# Designing a minibinder for a PaaX family C-terminal domain

The target is the PaaX family transcriptional regulator C-terminal domain-containing protein from Micrococcaceae.

Target sequence: MRPKVAQWWDLTALDEQFGDFLSLYGGAVQQWSALVGENPGDALAASTPELRREAFRYYIPMLTLWRRFPYRDPSLPLEYLPEGWKGPAARNAFLSTHRLIAPLAAAHAHELIHSGARLAAP

Starting minibinder sequence: SSFENLLTPEGLEELHEILYDGEENGNADEVLEEIEEMSKEEGENFSKVAREIVRIIAETYEELRKALQ

Co-folded model of the target and the binder:
Amino acid sequence: MRPKVAQWWDLTALDEQFGDFLSLYGGAVQQWSALVGENPGDALAASTPELRREAFRYYIPMLTLWRRFPYRDPSLPLEYLPEGWKGPAARNAFLSTHRLIAPLAAAHAHELIHSGARLAAP
Amino acid sequence: SSFENLLTPEGLEELHEILYDGEENGNADEVLEEIEEMSKEEGENFSKVAREIVRIIAETYEELRKALQ
């Protein structure tokens, strides 16, 4: 049974937004794993300053688009969702990429914040 | 200091949320001024990171706006 017409329009628009996210980030974890491997701790430990900067510049736009979702769980059984519902795929793409590169991005921010203070100390 | 926690992945997410909310509400300049006031001991480098994040948020909106045309 389909939901009411207004609710269906809202779900269709949301699923298009999931599709847009997937077009940008659906392959992100595979691309980053090819650069840094699959283990975030090892990736961070082996990273260069340039790689951490690139992770930061990749991560912030991805997180920005993820925050634009008005909601990510419509609280309906799967049989009531639009055909080919992309919510789970988009969430998996975000979470897997986030887990891998957020430490790199944070390390870049940390280095920028503290670089001036450390130069003054020694 | 409360800003030391902003140097972890979780802290970066929190900073992004504050700046994202500021940009969405048209208040990014006020939020940046508050951050500058609160971060005087960490110096201007913290403010520069916050400004870079706001700039990236704004650039992301431009790309999204093109996609919605």
């Amino acid at each position: 049974m389909r939901p009411k017409v207004a609710q269906w329009w809202d779900l269709t628009a949301l699923d298009e937004q999931f599709g847009d996210f997937l077009s940008l980030y659906g392959g992100a974890v595979q691309q980053w794993s090819a650069l840094v491997g699959e283990n975030p701790g090892d990736a961070l430990a082996a990273s260069t300053p340039e790689l951490r900067r690139e992770a930061f510049r990749y991560y912030i736009p991805m997180l920005t688009l993820w925050r634009r979702f008005p909601y990510r769980d419509p609280s309906l059984p799967l049989e009531y969702l639009p055909e080919g519902w992309k919510g789970p795929a988009a969430r998996n793409a975000f979470l897997s990429t986030h887990r891998l590169i957020a430490p790199l991005a944070a390390a870049h921010a940390h280095e920028l914040i503290h670089s001036g203070a450390r130069l003054a100390a020694p | 200091s409360s800003f030391e926690n902003l140097l972890t992945p979780e802290g970066l997410e929190e900073l992004h949320e504050i700046l994202y909310d500021g940009e969405e509400n048209g208040n990014a300049d006020e939020v940046l001024e508050e951050i500058e006031e609160m971060s005087k001991e960490e110096g201007e480098n913290f403010s520069k990171v916050a400004r870079e994040i706001v700039r990236i948020i704004a650039e992301t909106y431009e790309e999204l706006r093109k996609a919605l045309q």

All structures and binding effects here are computed, not measured, and may be mistaken.

## Helix 1 and the surface around target R67

What happens when the binder takes L12->F, E13->M, Y20->H and Y61->F? The design comes out behind the parent sequence in the prediction. F12 adds target I60 to the leucine's contacts, M13 reaches target H98, and F61 reaches target T64. However, the shorter H20 loses target R68, and binder H16 leaves target I60. These losses may outweigh the gains.

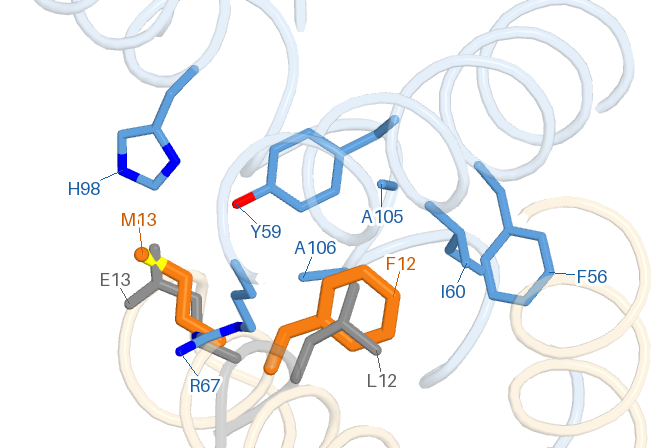
L12->F and E13->M near target F56, Y59, I60, R67 and H98, with old side chains gray, new ones orange and target residues blue. Each close-up shows one of several predicted models, with close polar atoms joined by dashes; the text counts only contacts that most of the models share.

How do L12->R, E17->Y and R55->M fare? They come out far behind in the prediction, with no reliable placement on the target. Binder L12 normally nestles among target F56, Y59, A105 and A106, a greasy patch that probably suits a charge poorly. E17 lies against target R67, while R55 has no lasting contact.

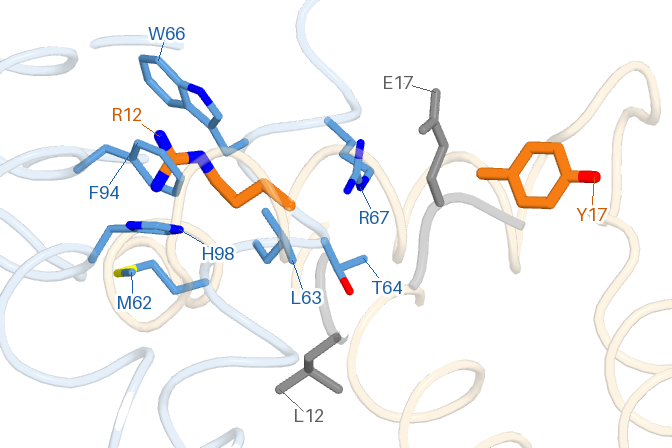
L12->R and E17->Y on the parent's pose, near target L63, W66, R67 and H98.

What about E24->D with Y61->F? The prediction puts this design far behind. D24 loses a faint touch on target R68, and F61 trades R68 for target T64. The binder repositions, parting L12 from target F56 and breaking E13's backbone hydrogen bond with target R67. Both mutations may loosen the edge around R68.

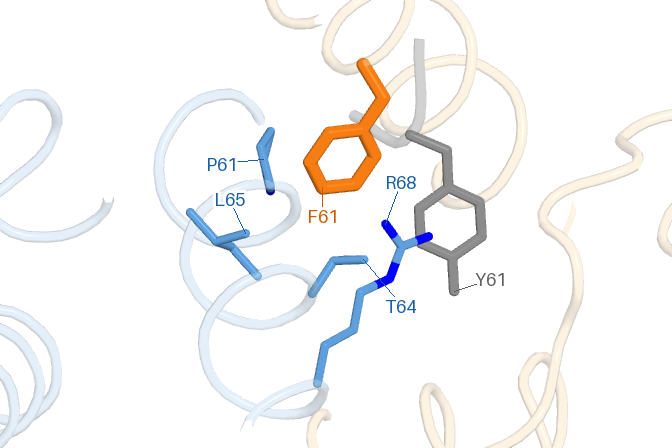
Y61->F beside target P61, T64, L65 and R68.

Where do P9->K and Y20->F leave the binder? It lands far behind in the prediction, and its position becomes uncertain. Binder P9 starts helix 1 against target A102, P103 and A106, where a flexible, charged lysine may fit badly. F20 lacks only the hydroxyl of a tyrosine lying along target T64, R67 and R68, but its effect cannot be separated.

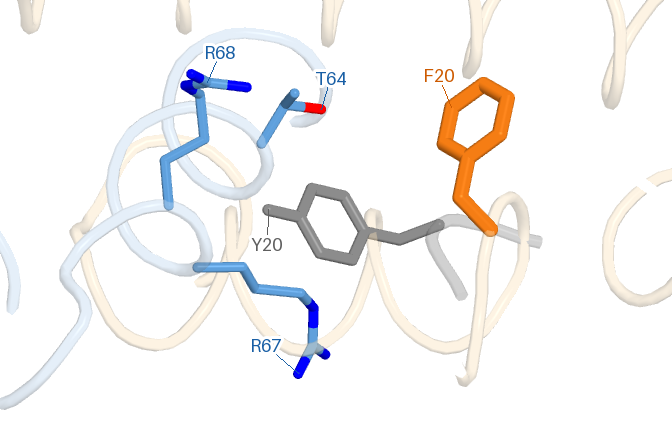
Y20->F on the parent's pose, with target T64, R67 and R68.

## The two helices around target F56 and I60

What follows from E17->T, E42->I, I53->Y and T60->S? This design comes out far behind, with no dependable predicted complex. Binder I53 meets target F56 and I60 from helix 3, and tyrosine may be too bulky there. Serine also removes a methyl group beside target T64 and L65, and threonine shortens the reach toward target R67. E42 lies off the interface.

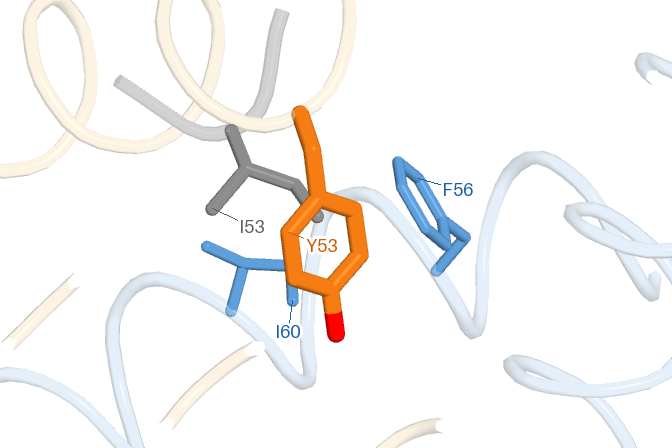
I53->Y next to target F56 and I60.

How does the binder respond to L7->N, E24->H, E52->D and I53->A? It falls far behind in the prediction, without a clear binding arrangement. Alanine could leave a gap against target F56 and I60, and asparagine replaces a leucine resting on target H110 and I113. Binder E24 and E52 only skim the target in the parent sequence.

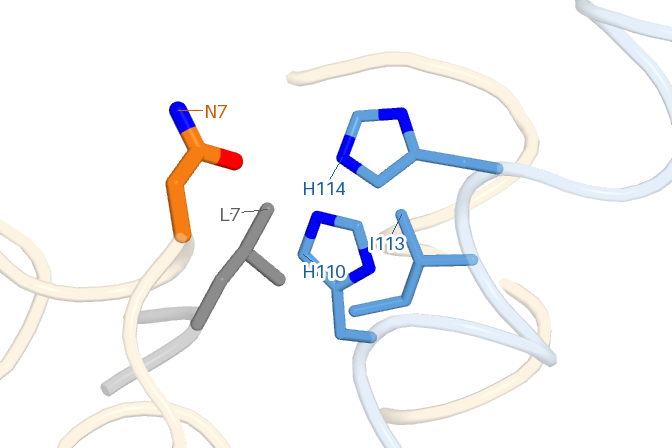
L7->N on the parent's pose, near target H110, I113 and H114.

What is the effect of E13->K, Y20->K, E24->W and I57->Q? The prediction leaves the design far behind and cannot place it firmly. Binder E13 and Y20 both adjoin target R67, so lysines there might be repelled. Tryptophan adds bulk near target R68, and glutamine makes the contact with target T64 more polar.

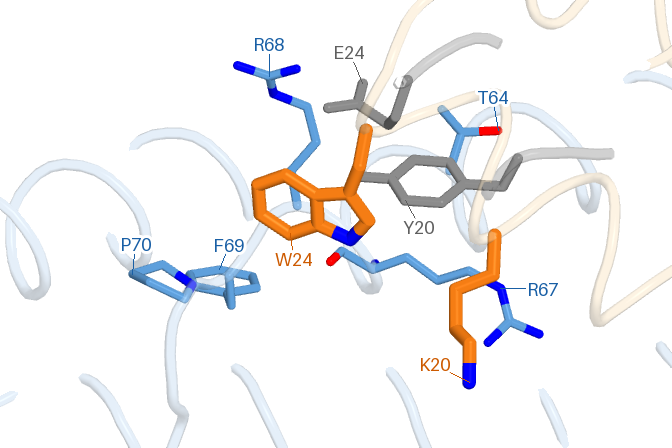
Y20->K and E24->W on the parent's pose, near target T64, R67, R68 and F69.

How do T8->A, E17->D, E42->Y and I56->Q compare with the parent sequence? They finish far behind in the prediction. D17 forms a salt bridge with target R67, but binder E13 and H16 lose their hydrogen bonds to it. In helix 3, Q56 keeps target I60 but loses P61, while A8 and Y42 merely brush the target. The new charge pair apparently cannot offset the losses.

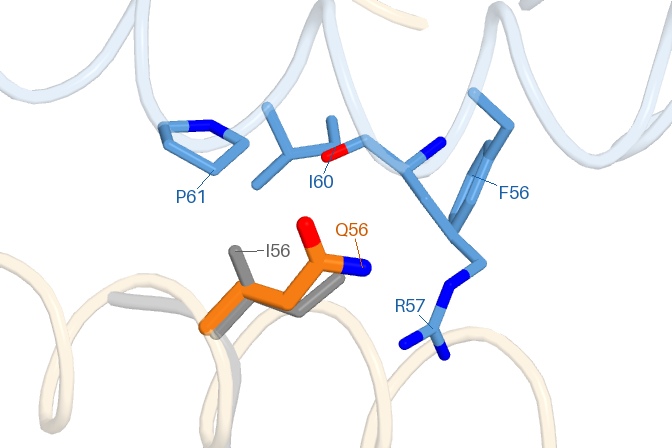
I56->Q among target F56, R57, I60 and P61.

What do P9->D and L12->G do? They put the design far behind in the prediction, with no trustworthy fit. Aspartate brings a charge to nonpolar target A102, P103 and A106. Glycine removes the side chain facing target F56 and Y59 and tends to destabilize helices, so helix 1 plausibly loses its anchor.

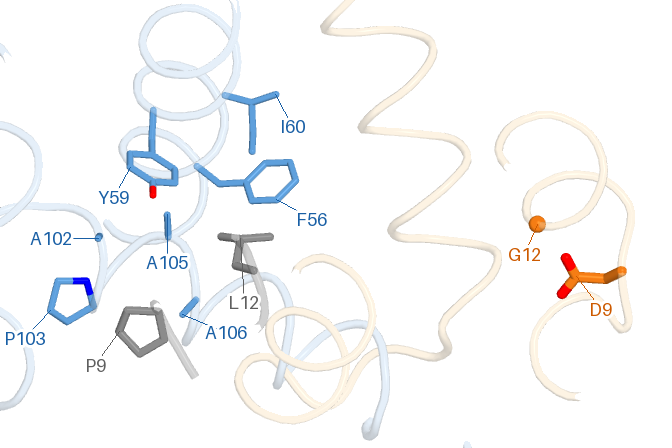
L12->G and P9->D on the parent's pose, with target F56, Y59, A102, P103 and A106.

And E13->A, E52->D and I53->F? This combination comes out far behind, its predicted placement unresolved. Alanine removes an acid near target R67, aspartate shortens one near target R57, and phenylalanine puts a rigid ring against target F56 and I60. Tyrosine, alanine and phenylalanine at binder position 53 all accompany setbacks, suggesting a size preference, though none is tested alone.

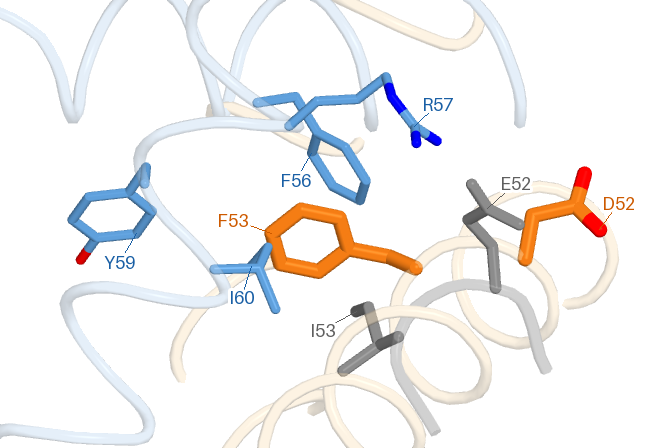
I53->F and E52->D on the parent's pose, near target F56, R57, Y59 and I60.

## The loops near target I113 and the middle of helix 1

What comes of L7->K and L64->I? The design comes out ahead in the prediction and becomes the parent sequence. K7, in the N-terminal loop, keeps target H110 but releases I113. In helix 3, I64 keeps target L65 but releases R68, and binder P9 loses target A106. These reduced contacts do not explain the gain.

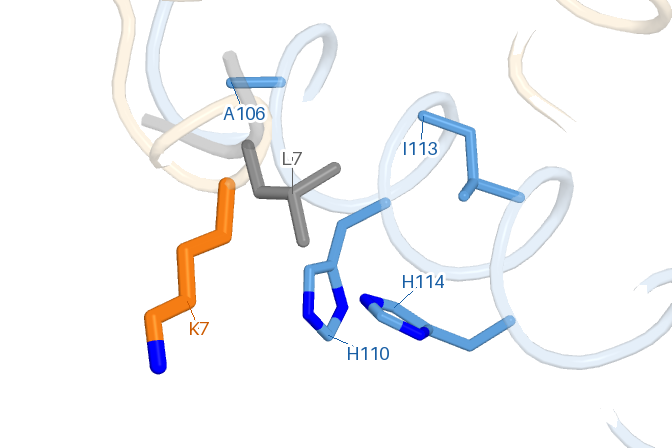
L7->K beside target A106, H110, I113 and H114.

How do H16->W, E17->Y, E44->Y and K48->H turn out? In the prediction, they trail far behind. W16 keeps the histidine's neighbours, target I60, L63, T64 and R67, but loses the hydrogen bond to R67. Y17 and binder Y20 lose R67 too, while binder E13 swaps its backbone bond to R67 for a salt bridge. Y44 and H48 change little. The larger rings probably disturb the network around the arginine.

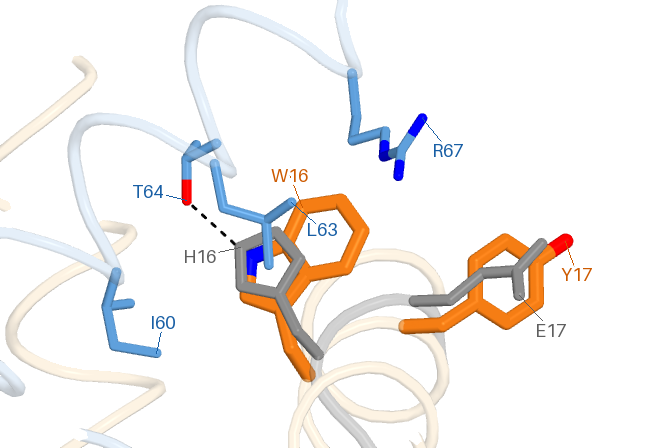
H16->W and E17->Y with target I60, L63, T64 and R67.

What happens with S2->M, K7->S, E44->K and F46->Y? The prediction places this design ahead, and all four mutations carry forward. S7 still meets target H110, K44 and Y46 still meet target I113, and M2 stays off the interface. Binder K48 settles against target L112, while binder N45 loses target G116. Such small changes leave the cause unclear, although position 7 evidently tolerates a small polar residue.

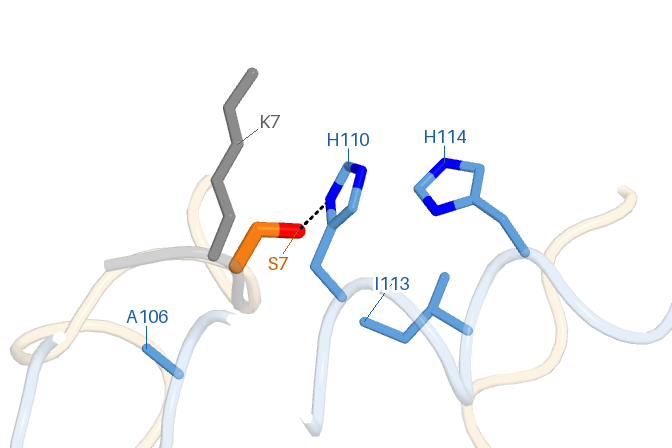
K7->S near target A106, H110, I113 and H114.

## Helix 3 and the surface around target H108

Where does a design with K48->A, I53->M and Y61->M stand? It comes out ahead in the prediction and is the new parent sequence. M53 keeps target F56 and I60, while A48 withdraws to a light touch on target L112. M61 and binder Y20 both leave target R68. Meanwhile, binder E52 gains a hydrogen bond to target H108, and binder I56 reaches target R57. Flexible methionine may help helix 3 settle, but the credit cannot be divided.

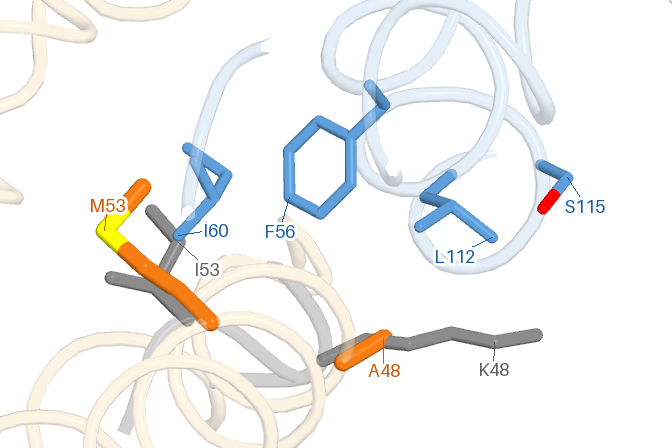
I53->M and K48->A with target F56, I60, L112 and S115.

What difference do L12->M, E13->Q and V49->Y make? The design comes out about level in the prediction, so the parent sequence stays. M12 adds target F56, I60 and A102. Q13 exchanges a hydrogen bond to target H98 for one to Y59, keeping the backbone bond with R67. Y49 meets the same target F56, A109, L112 and I113 as valine. Binder L6 loses target I113, and gains and losses may cancel.

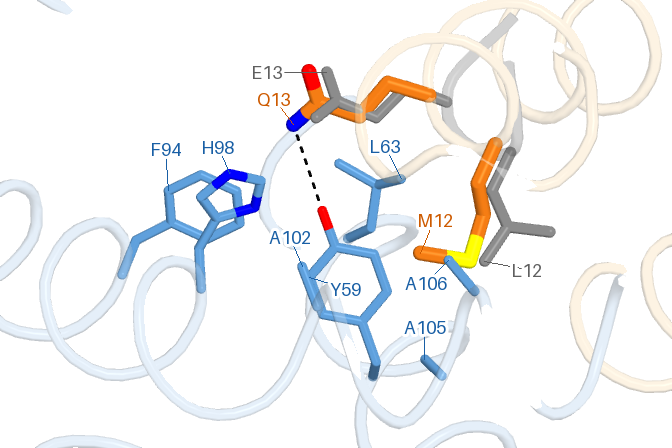
L12->M and E13->Q near target Y59, H98, A102, A105 and A106.

How does the binder take K44->R, R55->H, T60->F and L68->V? It drops far behind in the prediction. The binder sits differently, and none of the new side chains holds a contact. Position 44 loses target I113, position 60 loses target P61 and T64, and binder I64 loses target L65. Phenylalanine may be too large for the threonine's place, prying helix 3 away.

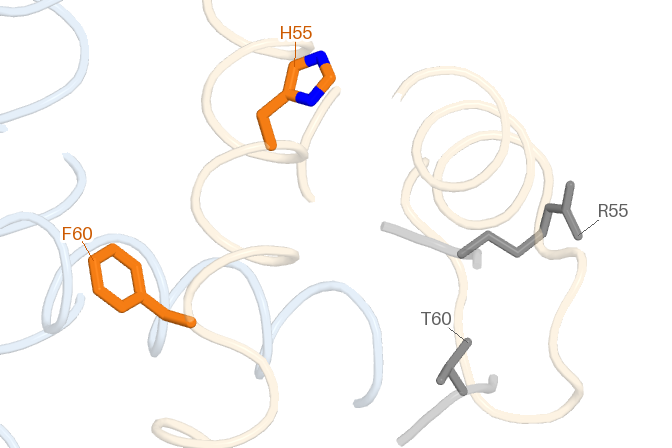
T60->F and R55->H, with the old binder laid onto the new pose and no target residue close enough to draw.

What is the result of L6->G and E52->S? The pair comes out far behind in the prediction, with no credible docking position. Glycine removes the loop side chain touching target I113. Serine is probably too short to preserve the glutamate's contact with target F56 and hydrogen bond to H108. Either loss could be responsible.

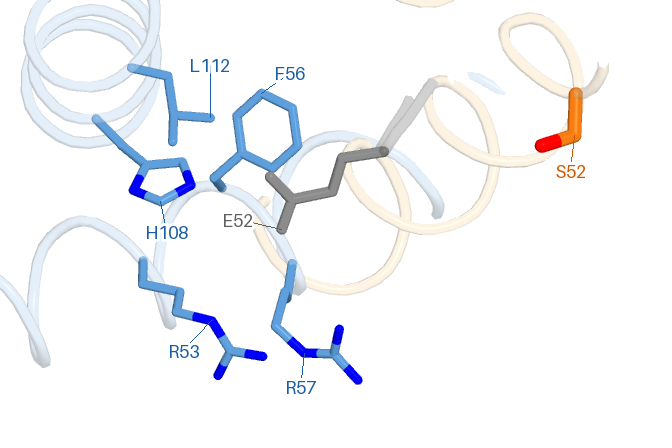
E52->S on the parent's pose, near target F56, R57, H108 and L112.

## The interface as a whole

The best design is the one made with K48->A, I53->M and Y61->M, which also inherits S2->M, S7, E44->K, F46->Y and L64->I. It comes out far ahead of the start, with a confidently predicted interface.

Final sequence: SMFENLSTPEGLEELHEILYDGEENGNADEVLEEIEEMSKEEGKNYSAVAREMVRIIAETMEEIRKALQ

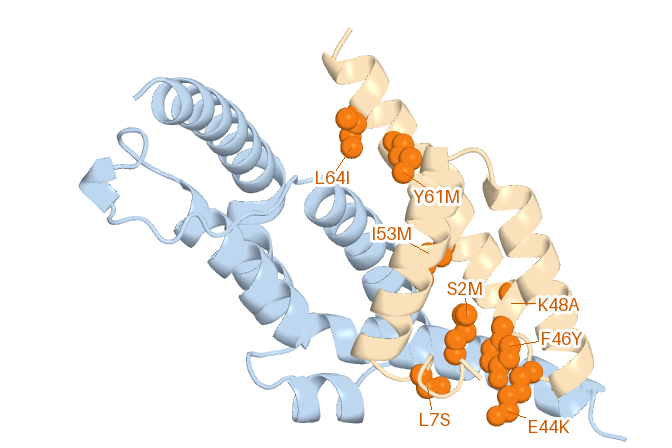
The final complex, with the target pale blue, the binder pale orange and side chains differing from the start as orange spheres.

Because mutations come in groups, each position's preference is an inference. In helix 1, the predictions favor proline at 9 against target A102 and P103, and leucine or methionine at 12 against target Y59, A105 and A106. They also favor keeping binder E13, H16, E17 and Y20 around target R67, with H16 hydrogen-bonding to target T64 and R67.

In helix 3, they favor medium-sized hydrophobic side chains at 53 and 56 against target F56 and I60, with a compact threonine at 60 beside target P61 and T64. Glutamate at 52 reaches target H108, and isoleucine at 64 meets target L65. Binder L6, K44, N45, Y46 and V49 surround target I113, while positions 7 and 49 appear to allow some variety.

The predictions argue against charges at binder positions 9 and 12, glycine at 6 or 12, lysines beside target R67, large rings at 16, 53 or 60, and shortening E52. Extra contacts or a new salt bridge do not by themselves put a design ahead.